# Substitutions in a minibinder against an Acidobacteriota nuclease

Target, a nuclease from Acidobacteriota (possibly a single domain): MLKEKKKKRGNRKNSGTTKEPSERAAAGLQKNSLAKQIEEITADLYYISETDALISPFVGHQAQTVSRETILEQTESAFDSPVEERNFTEFFARLIEIQDWFGDEERKTAEKYLLLKKLLEKNLRDLKVYKIGKVQIDIYIVGLDAENRLMGIKTKAVET

Starting binder: EELSEEELEELMRLLAYAMENGASARIVYRAMRAFYQFFKKNPHDELLKKYYEIILELFREYMRRRRARRAARAQ

Co-folded model of the target and the binder:
């Protein structure tokens, strides 16, 4: 999809020299093509719980594994935070399921979740879901990219 | 197994009340799924069909209200 990602990689050809777009050149690793593709899919996508929360890219750091310890460290969460790990495929299955009683907006939402799931699977390995907290929950859906960087999405839920 | 007309009316009232009073989407989706499955098993029951059509309209309004709150917050 993202021909711009190849252009973004070209931005890092060690020439990253322009001052005004220097933030972009110096943030060449911040110009992650996956993050842009996530933003495009999630622009009008909300995670629905008791609240409707925006979904945003999560751009993390190097990691050897996708684990409870890694996500707590990279999100600056307290080590004793309640953490629930969920299976990635099972988590998304409920979001992409289409019910016969859905209207057009619910169907569009499910389709966007399917596109998002495929995008993450194409670009990341060892995908897992972490729910951090109780009642007010941060949700991280993360895996490792080709450079072993923890990557994915973040959203929020309220569950009582 | 089969709900009486009175039981269906009570279920309908409870669900409508929950939707009108901001029940969580999780509860509403679960109830809609259950109601749809009940309707699907009895596709020729005219009373059940009427209740299903009413519930669909209530659900659409419930979701419309949620979307409106999101839009108002984004402004």
């Amino acid at each position: 999809m993202l021909k711009e990602k190849k252009k973004k990689r070209g931005n890092r050809k060690n020439s990253g020299t322009t001052k005004e777009p220097s933030e972009r050149a110096a943030a060449g690793l911040q110009k992650n093509s996956l993050a842009k593709q996530i933003e495009e899919i999630t622009a009008d996508l909300y995670y629905i719980s008791e609240t409707d929360a925006l979904i945003s890219p999560f751009v993390g750091h190097q990691a050897q594994t996708v684990s409870r310890e890694t996500i707590l460290e990279q999100t600056e969460s307290a080590f004793d935070s309640p953490v629930e790990e969920r299976n990635f495929t099972e988590f998304f299955a409920r979001l992409i399921e289409i019910q016969d009683w859905f209207g057009d907006e619910e169907r569009k939402t499910a389709e966007k979740y399917l596109l998002l799931k495929k995008l993450l699977e194409k670009n990341l390995r060892d995908l897992k879901v972490y729910k951090i907290g109780k009642v007010q929950i941060d949700i991280y859906i993360v895996g490792l990219d080709a450079e072993n960087r923890l990557m994915g999405i973040k959203t929020k839920a309220v569950e009582t | 197994e089969e709900l009486s007309e009175e039981e269906l009316e009570e279920l309908m009232r409870l669900l409508a009340y929950a939707m009108e009073n901001g029940a969580s989407a999780r509860i509403v989706y679960r109830a809609m799924r259950a109601f749809y499955q009940f309707f699907k098993k009895n596709p020729h029951d005219e009373l059940l069909k009427k209740y299903y059509e009413i519930i669909l309209e209530l659900f659409r309004e419930y979701m419309r209200r949620r979307r409106a709150r999101r839009a108002a917050r984004a402004q």

All structures and binding effects described here were predicted by computation, not measured.

## Design 1: Y36M + R66E

Y36M + R66E seemed to diminish predicted affinity sharply, leaving no reliable binding pose. Y36, on binder helix 2, had hydrogen-bonded to target D100 and lain against it and W101. R66, on helix 3, had bonded to the target's S49 backbone and formed a salt bridge with its D52. Glutamate would probably repel that aspartate, although the substitutions were not separated. The starting binder remained the incumbent.

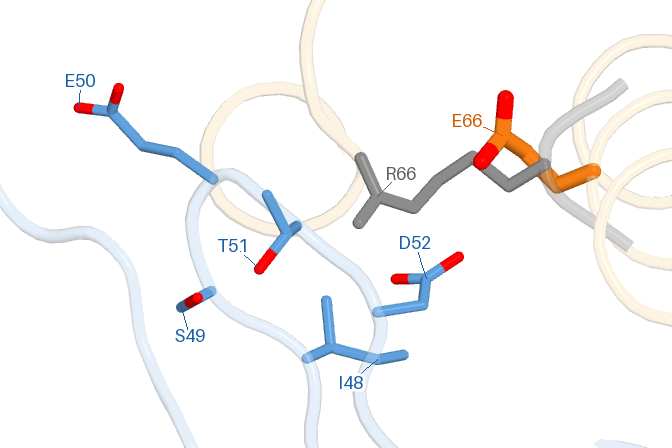
R66E near target S49, E50 and D52, with the old side chain gray, the new one orange and target residues blue. Only one of the repeated predictions is pictured each time, with dashes for its possible hydrogen bonds; the text goes by what most predictions agree on, which may be fewer bonds.

## Design 2: R33F

In the R33F variant, predicted recognition of the target was about equal to the incumbent's. This helix 2 position exchanged a salt bridge with target E97 for packing against target Q99, suggesting that the charge pair was dispensable. The substitution was not retained.

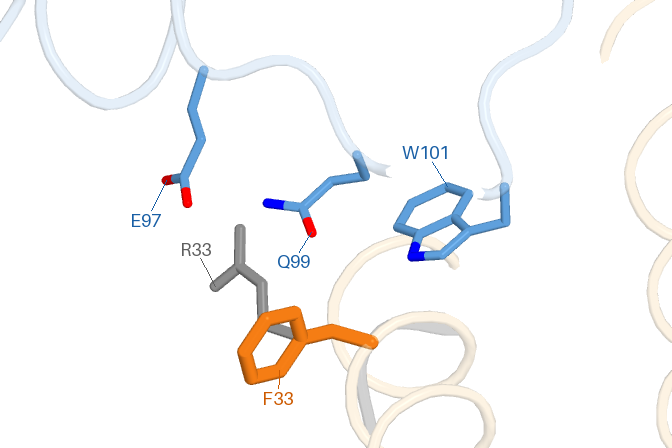
R33F with target E97, Q99 and W101.

## Design 3: Y29F + R70Y

The modelled interaction between the target and the Y29F + R70Y variant suffered, and the incumbent stood. On helix 2, F29 preserved the tyrosine's contacts with target W101 and F102. On helix 3, Y70 still lay against target Y46 and D52, but a hydrogen bond replaced the salt bridge to D52. Binder R66 also lost its bond to the target's S49 backbone. Weaker charge pairing may have outweighed new packing along target I48–E50.

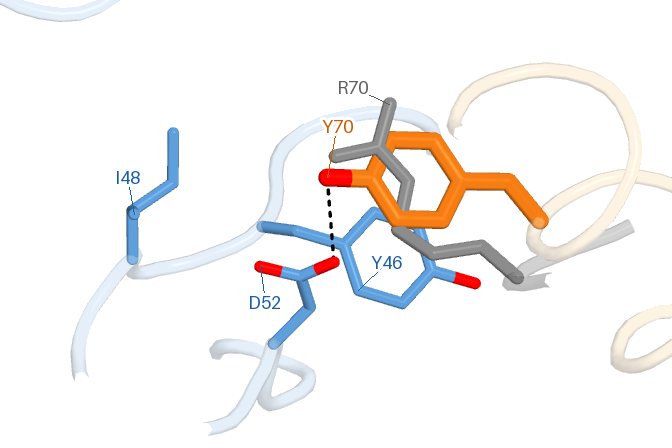
R70Y with target Y46, I48 and D52.

## Design 4: F59I + R73Y

Carrying F59I + R73Y, the binder was predicted to bind far less readily, and no dependable pose emerged. Both positions lay on helix 3, where F59 had rested against target W101 and E106 while R73 only grazed target D52. Loss of the broad phenyl ring was therefore the likelier cause, though it was not tested alone. Neither substitution was kept.

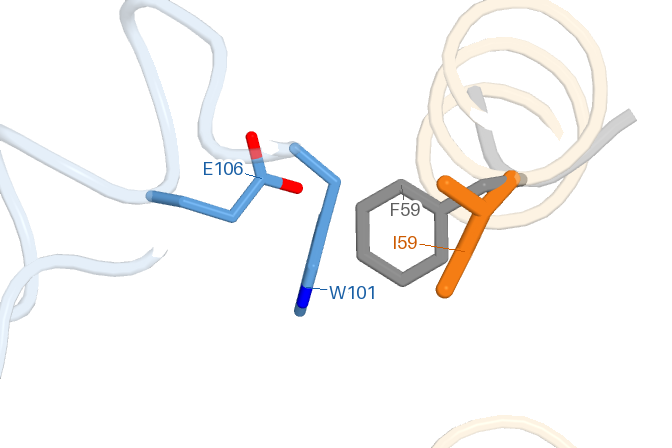
F59I with target W101 and E106.

## Design 5: M32Q

Swapped into the incumbent, M32Q severely impaired predicted binding and was discarded. M32 had packed from helix 2 against target W101, whereas the variant could not be placed with confidence. Because glutamine is similar in length but polar, the result suggested that the tryptophan needed a nonpolar partner here.

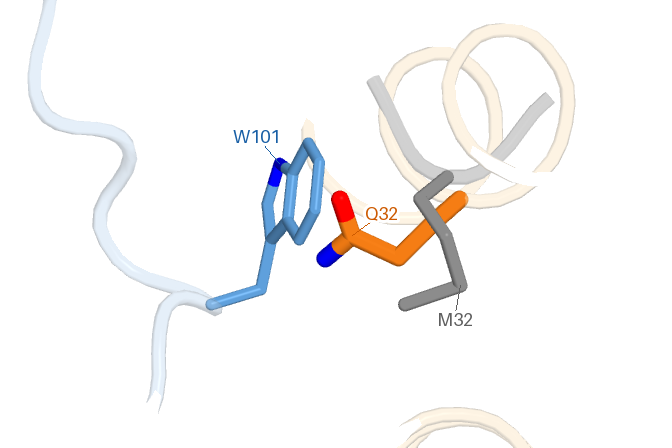
M32Q beside target W101, with the variant laid onto the incumbent's pose.

## Design 6: Y29L + R33K

The Y29L + R33K variant was predicted to engage the target less strongly than the incumbent did. K33 maintained the salt bridge to target E97 and added contact with Q99. L29 reached target W101 but no longer F102, and binder L56 lost its own contact with W101. Thinner packing around these aromatic residues was a plausible cause, and the pair was dropped.

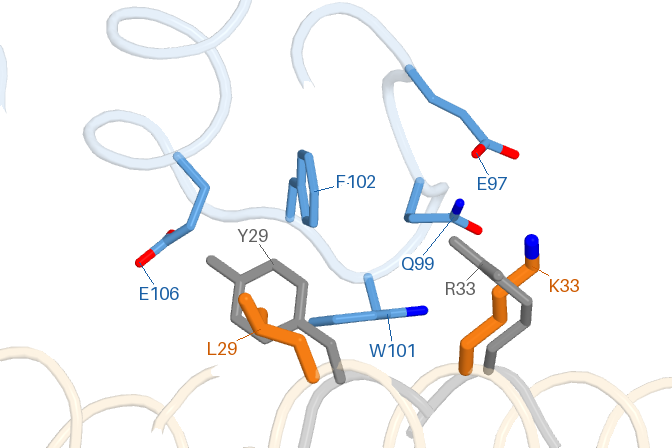
Y29L + R33K with target E97, Q99, W101 and F102.

## Design 7: Y29M + R33V + L56M + R67H

Y29M + R33V + L56M + R67H appeared to reduce computed affinity greatly, with no credible pose. The set altered binder residues 29 and 56, both adjoining target W101, and removed the arginines that had paired with target E97 and E106. Histidine, shorter and mostly neutral, would be a poor replacement for R67 in a salt bridge, but no single cause could be assigned. The incumbent was unchanged.

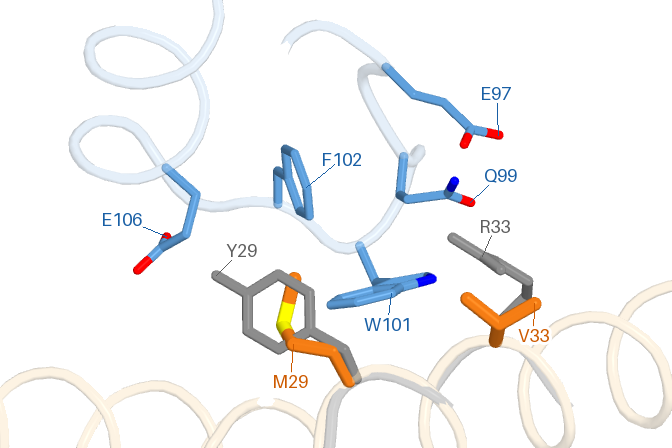
Y29M + R33V near target E97, Q99, W101 and F102, with the variant laid onto the incumbent's pose.

## Design 8: Y36S

In the Y36S variant, predicted recognition of the target improved over the incumbent. Serine gave up the ring's packing against target D100 and W101 yet retained the hydrogen bond to D100, and binder Y52 on helix 3 now bonded to that aspartate too. A compact hydroxyl side chain may have let the target loop settle more comfortably between the helices. This design became the incumbent.

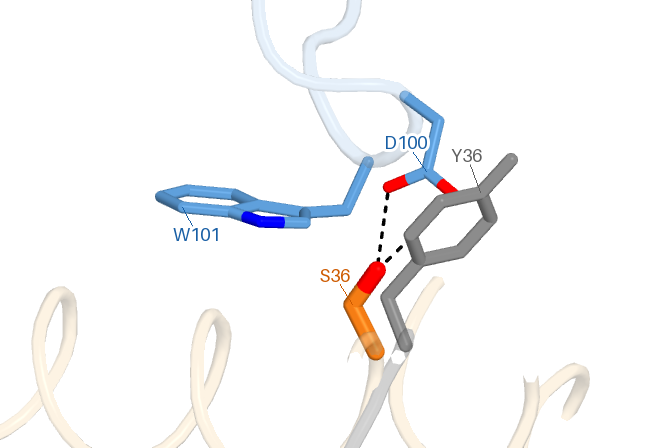
Y36S with target D100 and W101.

## Design 9: M32W + F59Y + M63I + R70L

The predicted interaction with the M32W + F59Y + M63I + R70L variant suffered badly, and its pose was unresolved. Binder M32 and F59 had both contacted target W101, so enlarging them may have crowded it. M63 on helix 3 had lain against target E106, and leucine could not reproduce R70's salt bridge to target D52. These effects could not be disentangled, and none of the substitutions was kept.

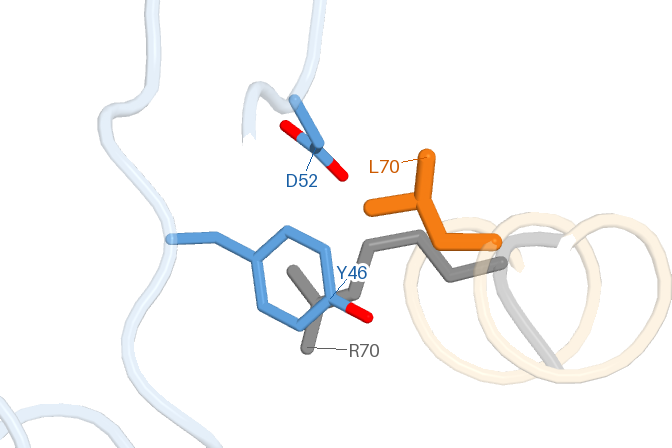
R70L near target Y46 and D52, with the variant laid onto the incumbent's pose.

## Design 10: R33L + L56F + R66V + R70G

With R33L + L56F + R66V + R70G, the binder was expected to bind much less readily and had no convincing pose. R33 had been only marginally engaged in this incumbent, while L56 had packed against target W101. Removing both arginines paired with target D52 was a likely liability, though extra bulk at position 56 and glycine's tendency to loosen helices may have contributed. The set was rejected.

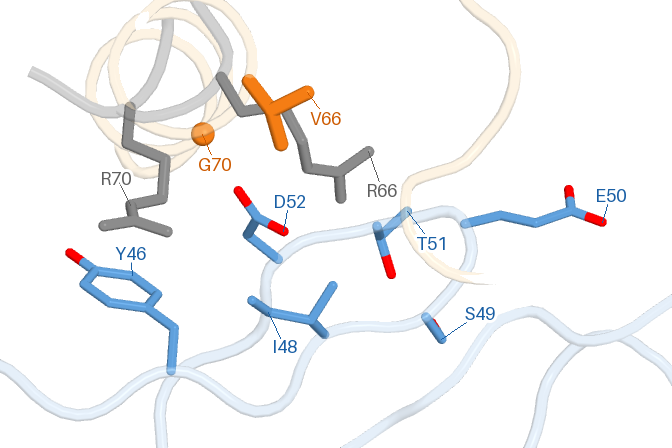
R66V + R70G near target Y46, S49, E50 and D52, with the variant laid onto the incumbent's pose.

## Design 11: R66Q

Introduced into the incumbent, R66Q impaired predicted binding. Glutamine merely brushed target D52, forfeiting the salt bridge and the bond to the target's S49 backbone. New contacts from binder A25 and R26, including a salt bridge between R26 and target E50, did not make up the difference. This single substitution pointed to a need for arginine's reach and charge, and R66 stayed.

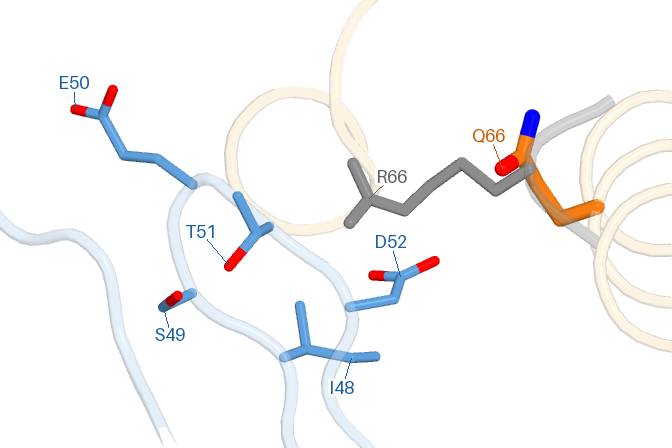
R66Q with target S49, E50 and D52.

## Design 12: Y29L

The Y29L variant engaged the target less strongly than the incumbent in the prediction and was set aside. Leucine again touched target W101 without reaching F102, and binder M63 lost contact with target E106. Binder R26 gained a salt bridge to target E159, and R66 a bond to the target's E50 backbone, without offsetting the loss. Leucine apparently fitted this site less well than tyrosine.

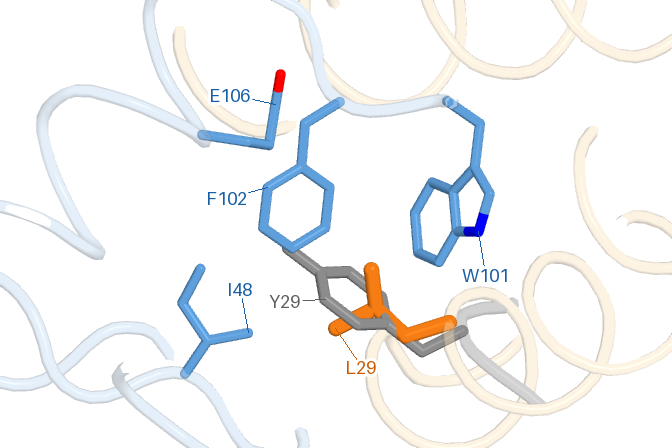
Y29L with target W101, F102 and E106.

## Design 13: R33F

R33F, now on the Y36S background, seemed to leave predicted affinity intact. Arginine had made only glancing contact with target Q99 and W101, so there was probably little to lose. Phenylalanine packed against Q99 without evident benefit, and the incumbent was retained.

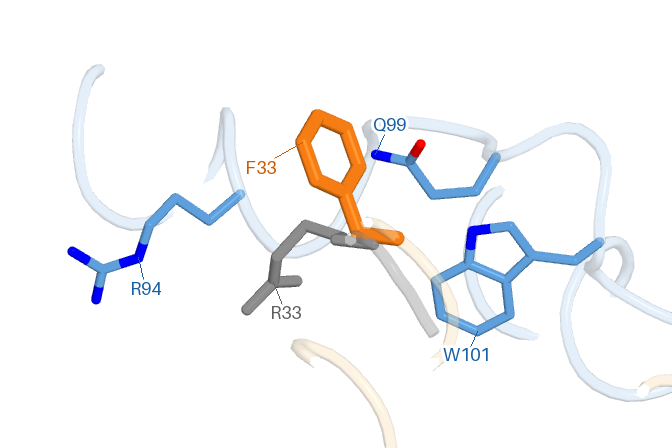
R33F with target R94, Q99 and W101.

## Design 14: A25I + R33F + F39H + L56A

In the A25I + R33F + F39H + L56A variant, computed recognition of the target surpassed the incumbent's. On helix 2, I25 packed against target S49 and E50, where alanine had scarcely reached the loop, and F33 met target Q99 and W101. Position 39 made no persistent target contact before or after. A56 still touched target W101 despite its smaller size.

Binder S36 gained packing against target W101, Y52 against target D100, and R60 bonded to the W101 backbone. Meanwhile Y29 lost its packing on W101, and S36 its bond to D100. The smaller A56 may have let the tryptophan reseat, but no substitution could be credited individually, and R33F alone had been neutral. All four passed into the new incumbent.

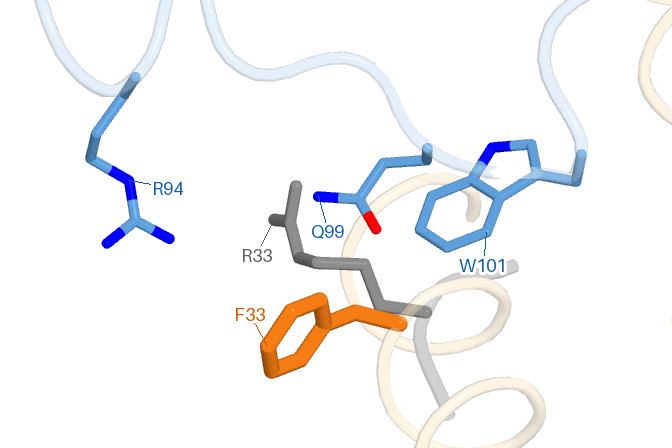
R33F with target R94, Q99 and W101.

## Design 15: R26K

The modelled interaction between the target and the R26K variant was essentially unaffected. R26, on helix 2, had only skimmed target E50 and T160, and K26 made a backbone hydrogen bond with E50. This lightly engaged position seemed to accept either basic residue, and arginine was kept.

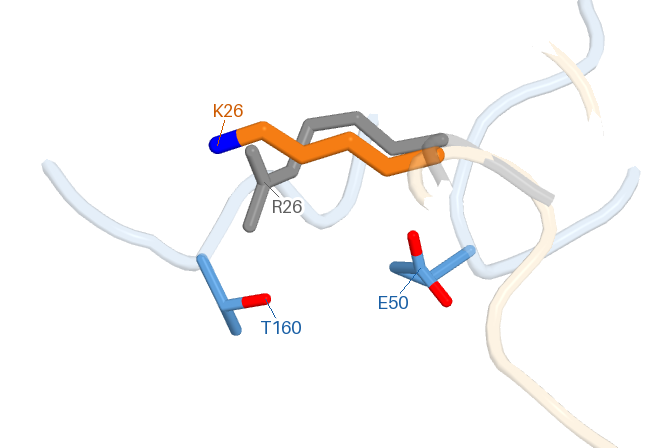
R26K with target E50 and T160.

## Design 16: Y52F

Bearing Y52F, the binder was predicted to bind about as before. The ring still lay against target D100 and W101, but removing its hydroxyl ended the hydrogen bond to D100. Binder S36 resumed bonding to that aspartate and Y29 regained contact with W101, which may have compensated. The incumbent was not replaced.

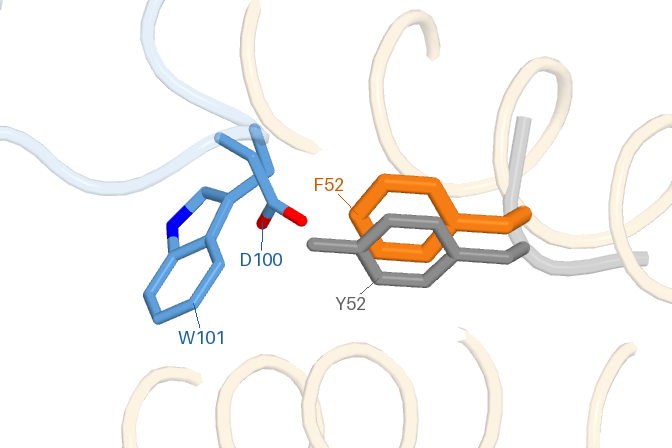
Y52F with target D100 and W101.

## Design 17: Y29N + Y52F

Placed in the incumbent, Y29N + Y52F boosted predicted binding, and both were carried forward. F52 again packed against target D100 and W101 while binder S36 supplied the hydrogen bond. Y29 had by now barely reached target F102, and N29 only grazed W101. Since Y52F alone had been neutral, the gain implicated Y29N, at least alongside F52. The contacts did not explain it, though the tyrosine no longer had the packing it had held when leucine was tried.

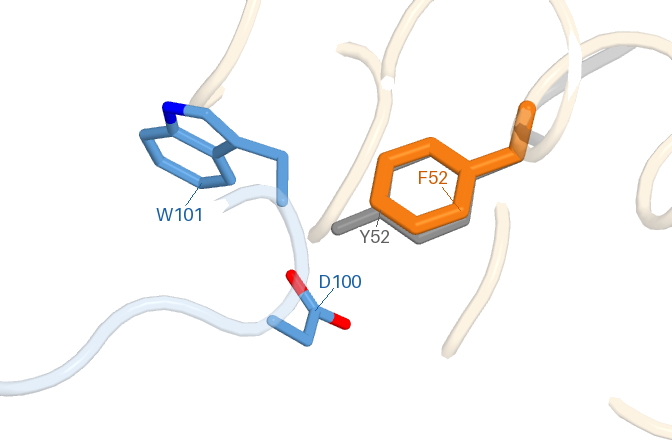
Y52F with target D100 and W101.

## Design 18: R67I + R70Y

The R67I + R70Y variant was computed to engage the target far less strongly than the incumbent did. I67 made no lasting target contact, abandoning the arginine's packing on target E105 and salt bridge to E106. Y70 remained against target Y46 and D52 without the charge pair, and binder R66 lost its bond to the target's E50 backbone. Removing positive charge opposite acidic residues probably explained the decline. Both arginines were kept.

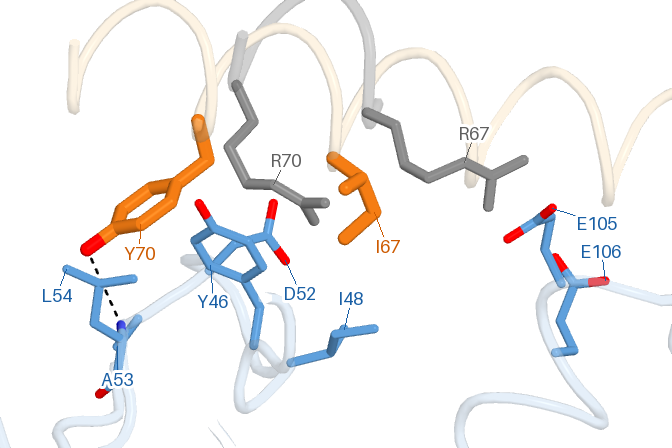
R67I + R70Y with target Y46, D52, E105 and E106.

## Design 19: A72Q

A72Q appeared to leave expected affinity unchanged and was not adopted. Neither side chain at this helix 3 position contacted the target consistently, which fitted the neutral outcome.

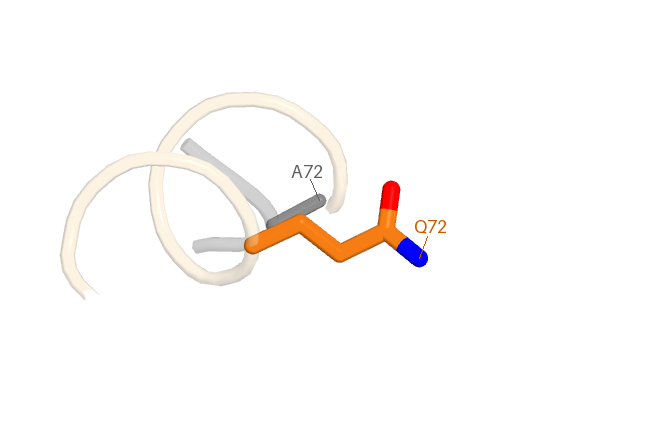
A72Q, with no target residue close enough to be drawn.

## Final design and the target's preferences

Design 17 was the best overall, carrying A25I + Y29N + R33F + Y36S + F39H + Y52F + L56A. Its modelled interface was confident, and its predicted binding far exceeded that of the starting binder.

Final binder: EELSEEELEELMRLLAYAMENGASIRIVNRAMFAFSQFHKKNPHDELLKKYFEIIAELFREYMRRRRARRAARAQ

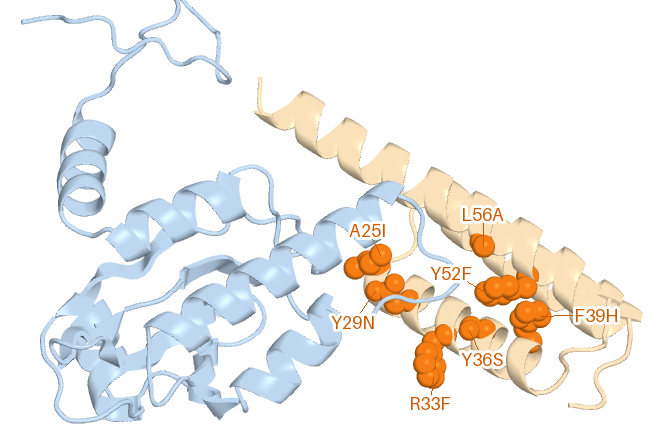
The final complex, with the target pale blue, the binder pale orange and side chains differing from the start shown as orange spheres.

The predictions favored a largely nonpolar cradle for target W101, formed by binder M32, F33, F52, A56 and F59. A small hydroxyl side chain at binder position 36 suited target D100, and R60 bonded to the W101 backbone. Binder I25 covered target S49 and E50, and M63 lay against target E106. Position 29 did better with leucine avoided: tyrosine suited the early interface and asparagine the later one.

The predictions also favored long, positively charged side chains on helix 3, with R66 and R70 facing target D52 and R67 facing target E106. The evidence was direct for R66, which also bonded to the target's S49 and E50 backbone, whereas R67 and R70 were changed only in combinations. Binder positions 26, 33, 52 and 72 tolerated the single substitutions tried. The changes to avoid were a polar residue at position 32, loss of these helix 3 arginines and, less certainly, replacement of F59 or added bulk at positions 32 and 56.